Designing a minibinder for a Larkinella soli response regulator

The target was a response regulator from Larkinella soli, possibly a single domain of it: MISSFELKNGQTGCRMLVIEDIPDQWWLIRKTISAYLPGIEPVWTSSLPTTKAYLEECADRSRFPHLILLDLYLPDREAGLAILQRIRQGSASRPIPILVLSHSDRMEDITESYALGANAYIVKPLDPLEWMPHFQTLAAYWLQSASLPGVDPDPGR

The starting design was this 65-residue minibinder: MRERVERLMRELLERADPEFVYELSLVERDDGSVLMVRLVAANGTPIYMTVEMLERLVEVLRRQS

The two are predicted to dock like this:
Amino acid sequence: MISSFELKNGQTGCRMLVIEDIPDQWWLIRKTISAYLPGIEPVWTSSLPTTKAYLEECADRSRFPHLILLDLYLPDREAGLAILQRIRQGSASRPIPILVLSHSDRMEDITESYALGANAYIVKPLDPLEWMPHFQTLAAYWLQSASLPGVDPDPGR
Amino acid sequence: MRERVERLMRELLERADPEFVYELSLVERDDGSVLMVRLVAANGTPIYMTVEMLERLVEVLRRQS
Repeated sequence: MISSFELKNGQTGCRMLVIEDIPDQWWLIRKTISAYLPGIEPVWTSSLPTTKAYLEECADRSRFPHLILLDLYLPDREAGLAILQRIRQGSASRPIPILVLSHSDRMEDITESYALGANAYIVKPLDPLEWMPHFQTLAAYWLQSASLPGVDPDPGR
Repeated sequence: MRERVERLMRELLERADPEFVYELSLVERDDGSVLMVRLVAANGTPIYMTVEMLERLVEVLRRQS
């Protein structure tokens, strides 16, 4: 049980990039963040081109998200894996932790996401009430962990 | 390395909310090395994570105690 998310001292907000092609899923994720993770500012992209444009804007402003939530099927797995690869190819975006959310329990999807640099993979059931608490828990822990001294956020760097 | 991952898994089970972490297991490559860690929540939701993420979760929980 997590009663509330606490931001690190002095931090005014953590940004989470949510990559999701279905607007109803985005709305649900945003509502959950607003209710249960109030220190997080979610930003939405819905496709490979819009994600690339967002990351270019981040580079121009030297201001990147602290966490990425990626729905693997956008609408197909090839698009999701391409986004994963694109994020890991950028030097500034490479260390950002990526949590994959997918209805797929196929080991091929899990293994290939890991090989391309995903840090976690949540196999989401159809009912959002069943997976949203786990997303909340992992996001909260990961954001706290990213602030810890001596902890490398990307072991592949 | 396998022993270190298993110790981290036991510590996660001890410190984490049992609703979040109900069962942990290793996912191994063919040569027996650790590929990733599989976590099952009490509601049956599977979560796969890297060893590095396991380390981070345990470290956060240590600081909360």

All structures and binding effects here are model predictions, not experimental findings.

Trial 1. With L35M/P46N/I47D in place, the binder was predicted to underperform the starting design, which remained the template. No reliable pose emerged. Binder Pro46 had paired backbones with target Val123, and Ile47 had rested against target Ile122, His134 and Leu138. Putting a charge among those largely nonpolar neighbors may have been costly.

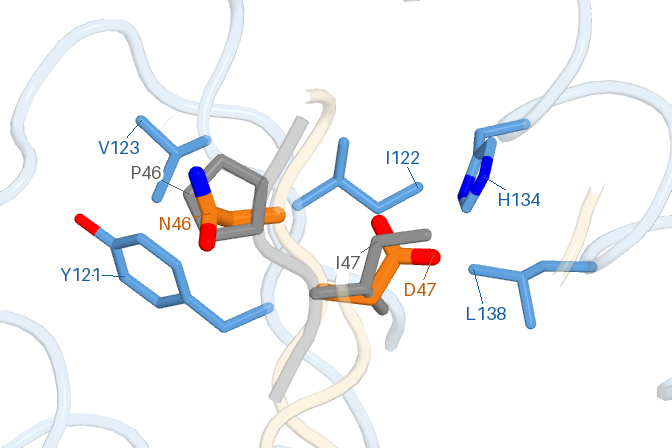
I47D and P46N near target Ile122, Val123 and His134, with old side chains gray, new ones orange and target residues blue. Dashes in these pictures mark polar contacts in a single prediction; only those that persist from model to model count as bonds in the text.

Trial 2. Swapping in F20L/L57E/R63E gave a weaker predicted binder that could not be placed with confidence. The original side chains had covered target Thr137, Leu138, Tyr141 and Leu148. Glutamate at binder position 57 plausibly suited Leu138 and Tyr141 poorly, though any of the replacements could have contributed.

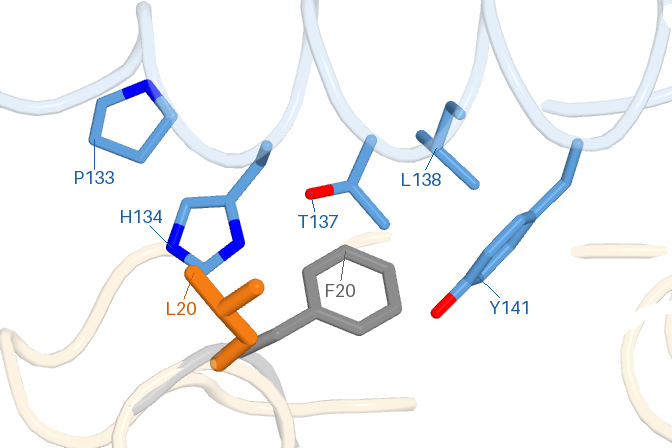
F20L beside target Thr137, Leu138 and Tyr141.

Trial 3. The effect of L35M/M53F on predicted binding was favorable, and this became the template. Binder Met35 kept the backbone hydrogen bond to target Tyr114 and also reached Thr111. Phe53 retained the old methionine's contacts with target Leu138 and Trp142 while adding Leu99 and Asn119, suggesting that a ring filled this mostly hydrophobic site better. Binder Arg29 also gained a hydrogen bond to Tyr114.

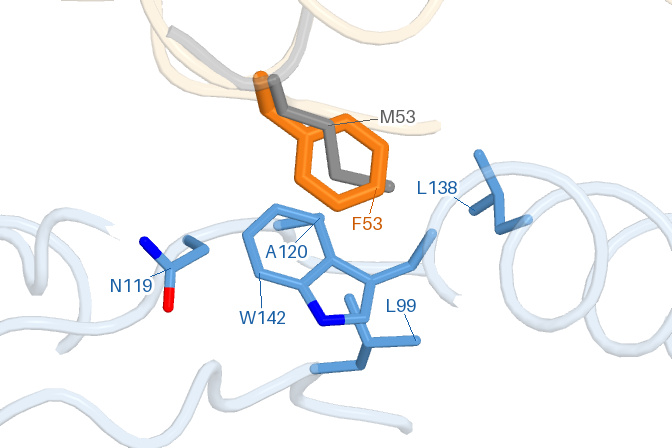
M53F among target Leu99, Asn119, Leu138 and Trp142.

Trial 4. With N43S/T50A, the binder appeared to match the template in the model, and the pair was not kept. Binder Ser43 preserved the asparagine's hydrogen bonds to target His134 and the Glu130 backbone, but packed less against His134. Ala50, like threonine, touched target Tyr114 and paired backbones with Asn119.

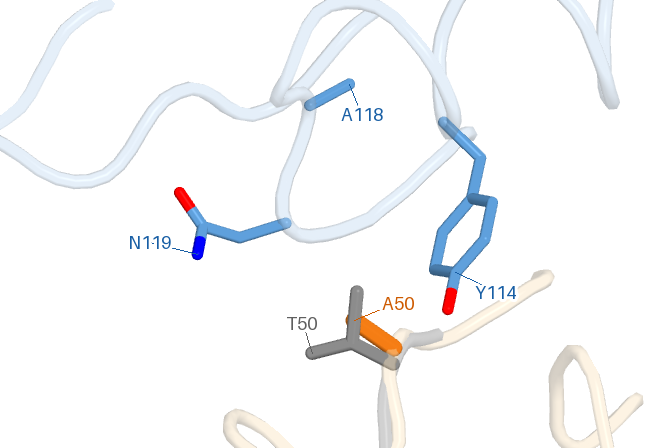
T50A next to target Tyr114 and Asn119.

Trial 5. Swapping in N43S/T45V produced a stronger predicted binder and a new template. Both binder positions gave up hydrogen bonds to the target's Glu130 backbone, while Ser43 kept the one to His134. Val45, with a methyl in place of threonine's hydroxyl, extended its packing from His134 to target Pro125 and Trp131. That nonpolar fit may explain the gain, although T45V was never tested alone.

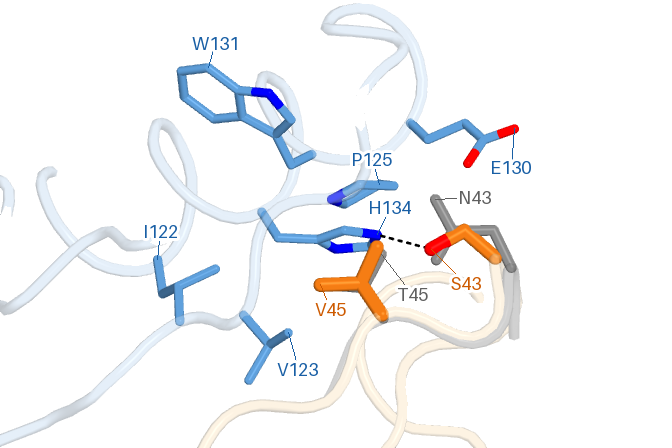
T45V and N43S near target Pro125, Glu130, Trp131 and His134.

Trial 6. The effect of E19W/Y48M/V60W on computed binding was severely detrimental, leaving no trustworthy pose. Binder Glu19 had only grazed the target, but Tyr48 had lain against target Met107 and Ile110, and Val60 against Tyr141, Gln144 and Ser145. Losing one ring or crowding in another could each have disrupted the fit.

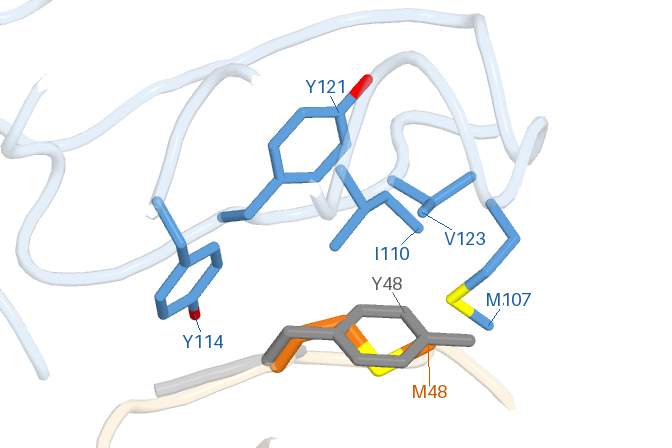
Y48M beside target Met107, Ile110 and Tyr121.

Trial 7. With D17E/T50A, the binder was predicted to fall far below the template, and its placement was uncertain. Binder Asp17 had no stable target contact. Thr50 had by now gained a further hydrogen bond to the target's Asn119 backbone, so losing its hydroxyl may have mattered more than in trial 4.

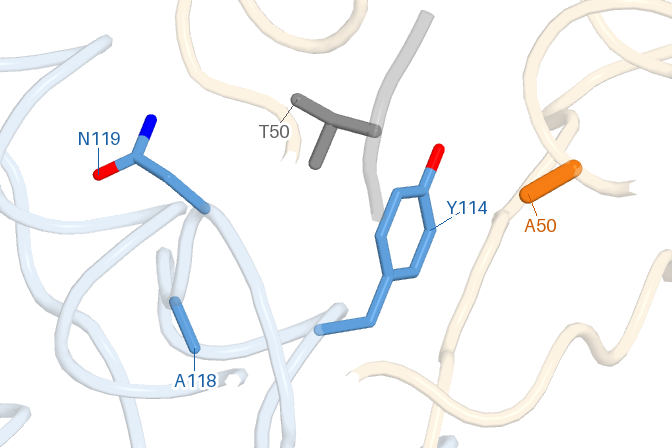
T50A overlaid on the template's pose, near target Tyr114 and Asn119.

Trial 8. Swapping in E19I/Q64V weakened predicted binding. Binder position 19 only brushed target His134 with either side chain. Gln64 had hydrogen-bonded to target Gln144, which valine's side chain could not do, and that loss offered a likely explanation. Binder Phe53 also slipped away from target Asn119.

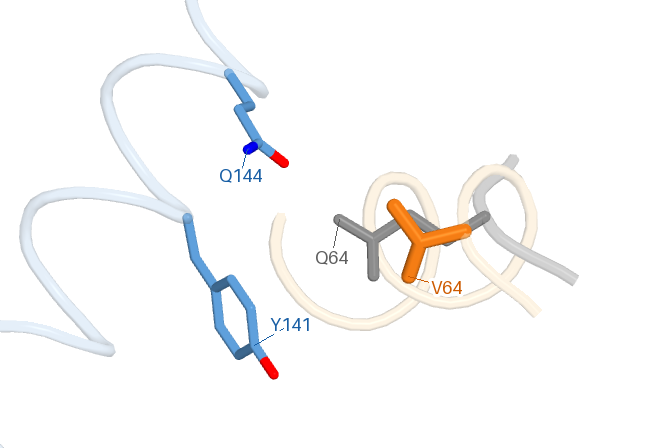
Q64V near target Tyr141 and Gln144.

Trial 9. The effect of D17E/M49I/L57V on modelled binding was favorable, and all three entered the template. Binder Glu17 still made no lasting contact, Val57 met target Tyr141 as leucine had, and Ile49 added a light touch on Leu138 to those on Asn119 and Ala120. Thr50 even lost its extra hydrogen bond, so the contacts did not readily explain the improvement.

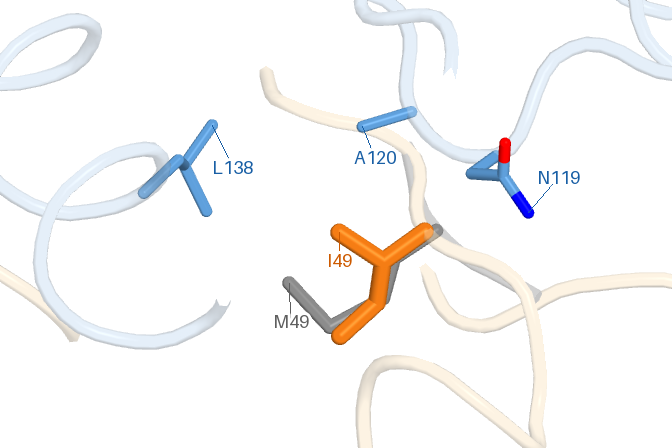
M49I near target Asn119, Ala120 and Leu138.

Trial 10. With I47Y/R56V, the binder was predicted to underperform the template by a wide margin. Binder Tyr47 kept target Ile122 and His134 and added Leu138, though its bulk may have fitted awkwardly. Val56 still touched target Trp142 but lost the arginine's packing and hydrogen bond with Ser145, probably for want of length and a polar tip.

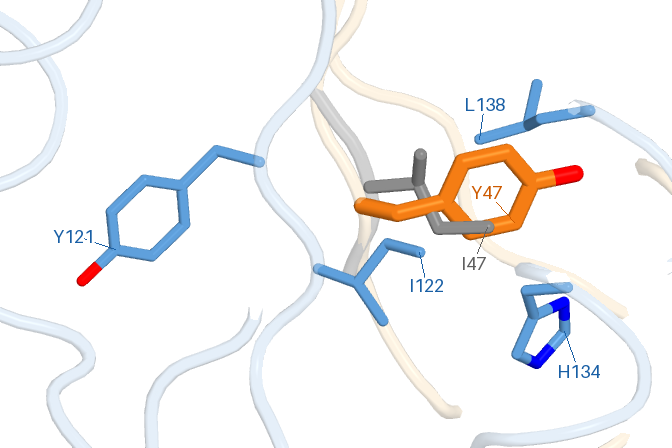
I47Y among target Ile122, His134 and Leu138.

Trial 11. Swapping in V34P/R56A/V60I left a much weaker predicted binder. Binder Pro34 newly met target Tyr114, but Arg29 lost its hydrogen bond there and Met35 its packing on Tyr114 and Thr111. Ala56 gave up target Trp142 and scarcely reached Ser145, while Ile60 kept valine's partners. The damage plausibly came from both sites that lost contacts.

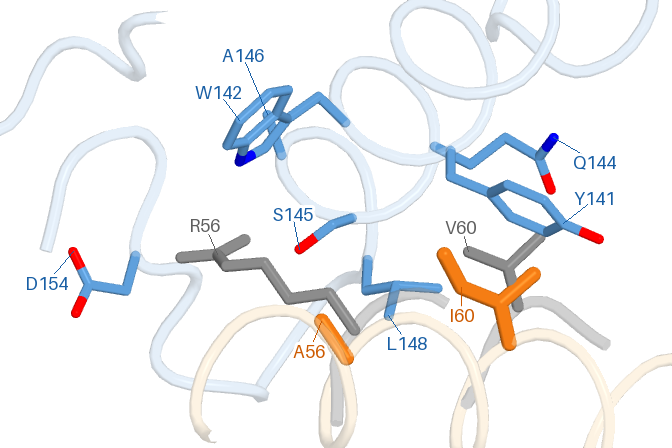
V60I and R56A near target Tyr141, Trp142, Gln144 and Ser145.

Trial 12. The effect of T50A/E52D on predicted binding was detrimental. Binder Ala50 maintained threonine's contacts with target Tyr114 and Asn119, and the shorter Asp52 lost only a glancing contact with Trp142. Such small differences left the cause unclear.

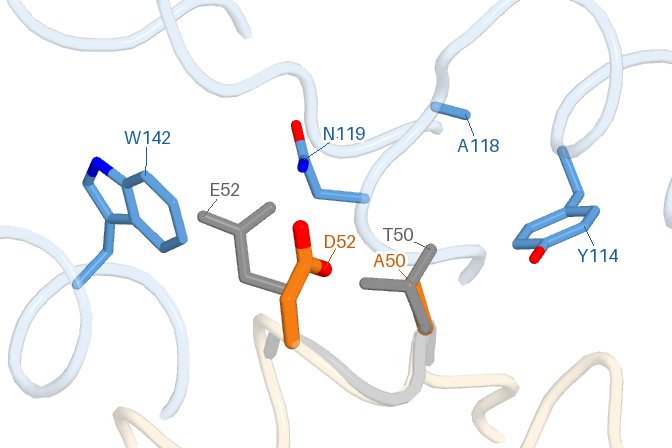
T50A and E52D near target Tyr114, Asn119 and Trp142.

Trial 13. With M36R/F53R/L61A, the binder appeared far worse than the template in the model, and no dependable pose was found. Binder Met36 had covered target Ile110 and Tyr114, Phe53 had filled the site around Leu99, Leu138 and Trp142, and Leu61 had leaned on Tyr141. Charging two hydrophobic contacts and trimming another likely undermined the interface.

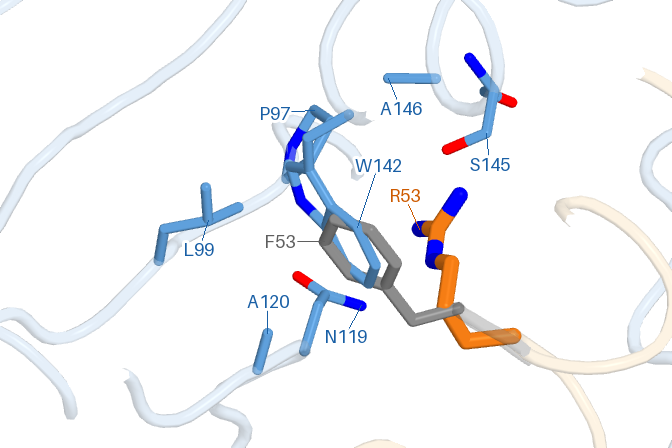
F53R near target Leu99, Asn119, Ala120 and Trp142.

Trial 14. Swapping in T50A/V60I made the binder much weaker in the predictions. Both binder positions kept their target partners, Tyr114 and Asn119 for Ala50, and Tyr141, Gln144 and Ser145 for Ile60. The contacts did not account for the drop, though both larger side chains tried at position 60 had appeared only in much poorer variants, hinting at limited room.

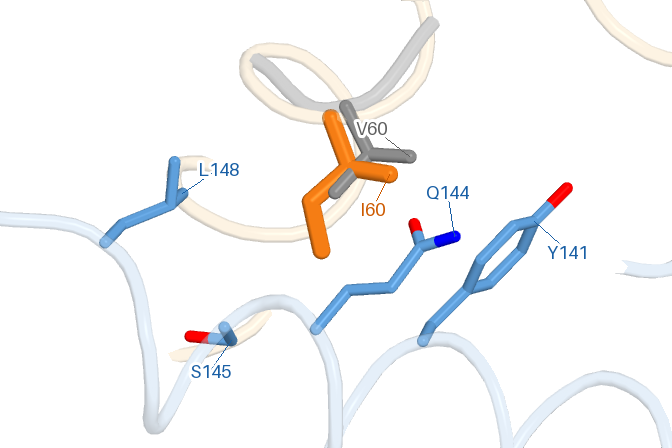
V60I against target Tyr141, Gln144 and Ser145.

Trial 15. The effect of E19M/M36F on computed binding was unfavorable. Binder Met19 stayed marginal, and Phe36 met target Ile110 and Tyr114 as methionine had. Thr50 regained its extra hydrogen bond, but Met35 lost its backbone bond to Tyr114, perhaps because the rigid ring next door shifted the strand.

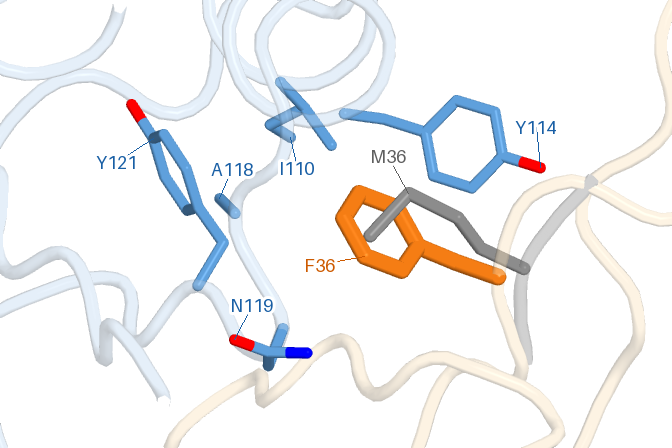
M36F beside target Ile110 and Tyr114.

Trial 16. With T50P/F53L, the binder was predicted to trail the template badly. Proline has no amide hydrogen, and binder position 50 lost its backbone pairing with target Asn119. The smaller Leu53 kept Asn119 and Trp142 but let go of Leu99, Ala120 and Leu138. Either loss could have hurt, and binder Met35 and Arg56 also shed contacts.

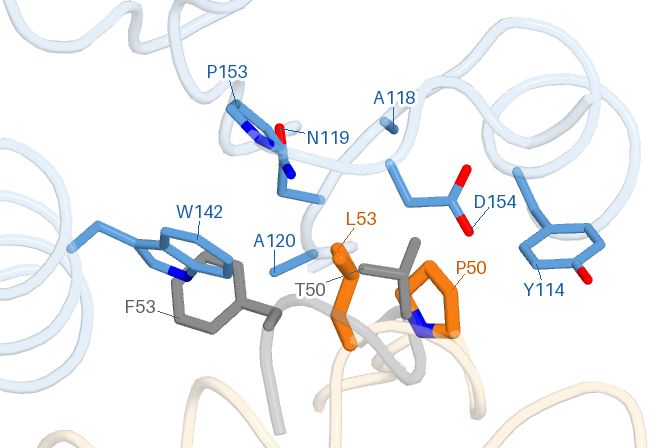
F53L and T50P near target Tyr114, Asn119, Ala120 and Trp142.

The best design overall was the template from trial 9, carrying D17E/L35M/N43S/T45V/M49I/M53F/L57V. It was predicted to bind far better than the starting design, with a confidently modelled interface.

Its sequence was: MRERVERLMRELLERAEPEFVYELSLVERDDGSVMMVRLVAASGVPIYITVEFLERVVEVLRRQS

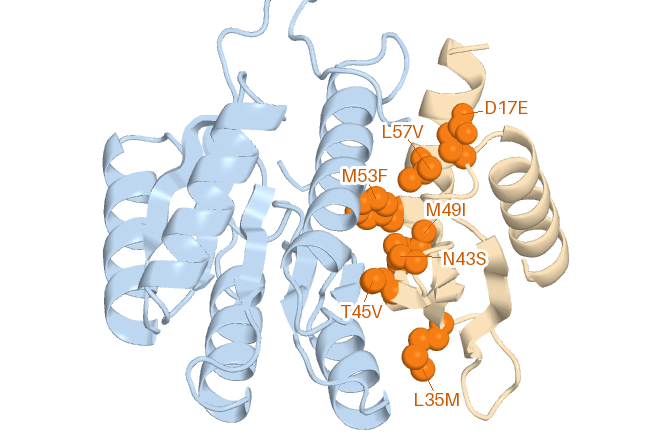
The final complex, with the target pale blue, the binder pale orange and side chains that differ from the start as orange spheres.

For this target, the predictions favored a binder strand paired with the target's own, with backbone hydrogen bonds from binder Pro46, Tyr48 and Thr50 to Val123, Tyr121 and Asn119. Around it they favored nonpolar packing: phenylalanine at binder position 53 against Leu99, Leu138 and Trp142, methionines at 35 and 36 against Tyr114, valine at 45 by Pro125, isoleucine at 47 on Ile122, tyrosine at 48 over Met107 and Ile110, and Phe20, Val57, Val60 and Leu61 around Tyr141. Polar side chains suited binder positions 29, 43, 56 and 64, which hydrogen-bonded to target Tyr114, His134, Ser145 and Gln144, respectively.

The predictions argued against charges at binder positions 36, 47, 53 and 57, prolines at 34 and 50, a shorter side chain at 56 and extra bulk at 47 or 60. Keeping Thr50 also looked safer than alanine. Since every trial combined replacements, these preferences remain inferences.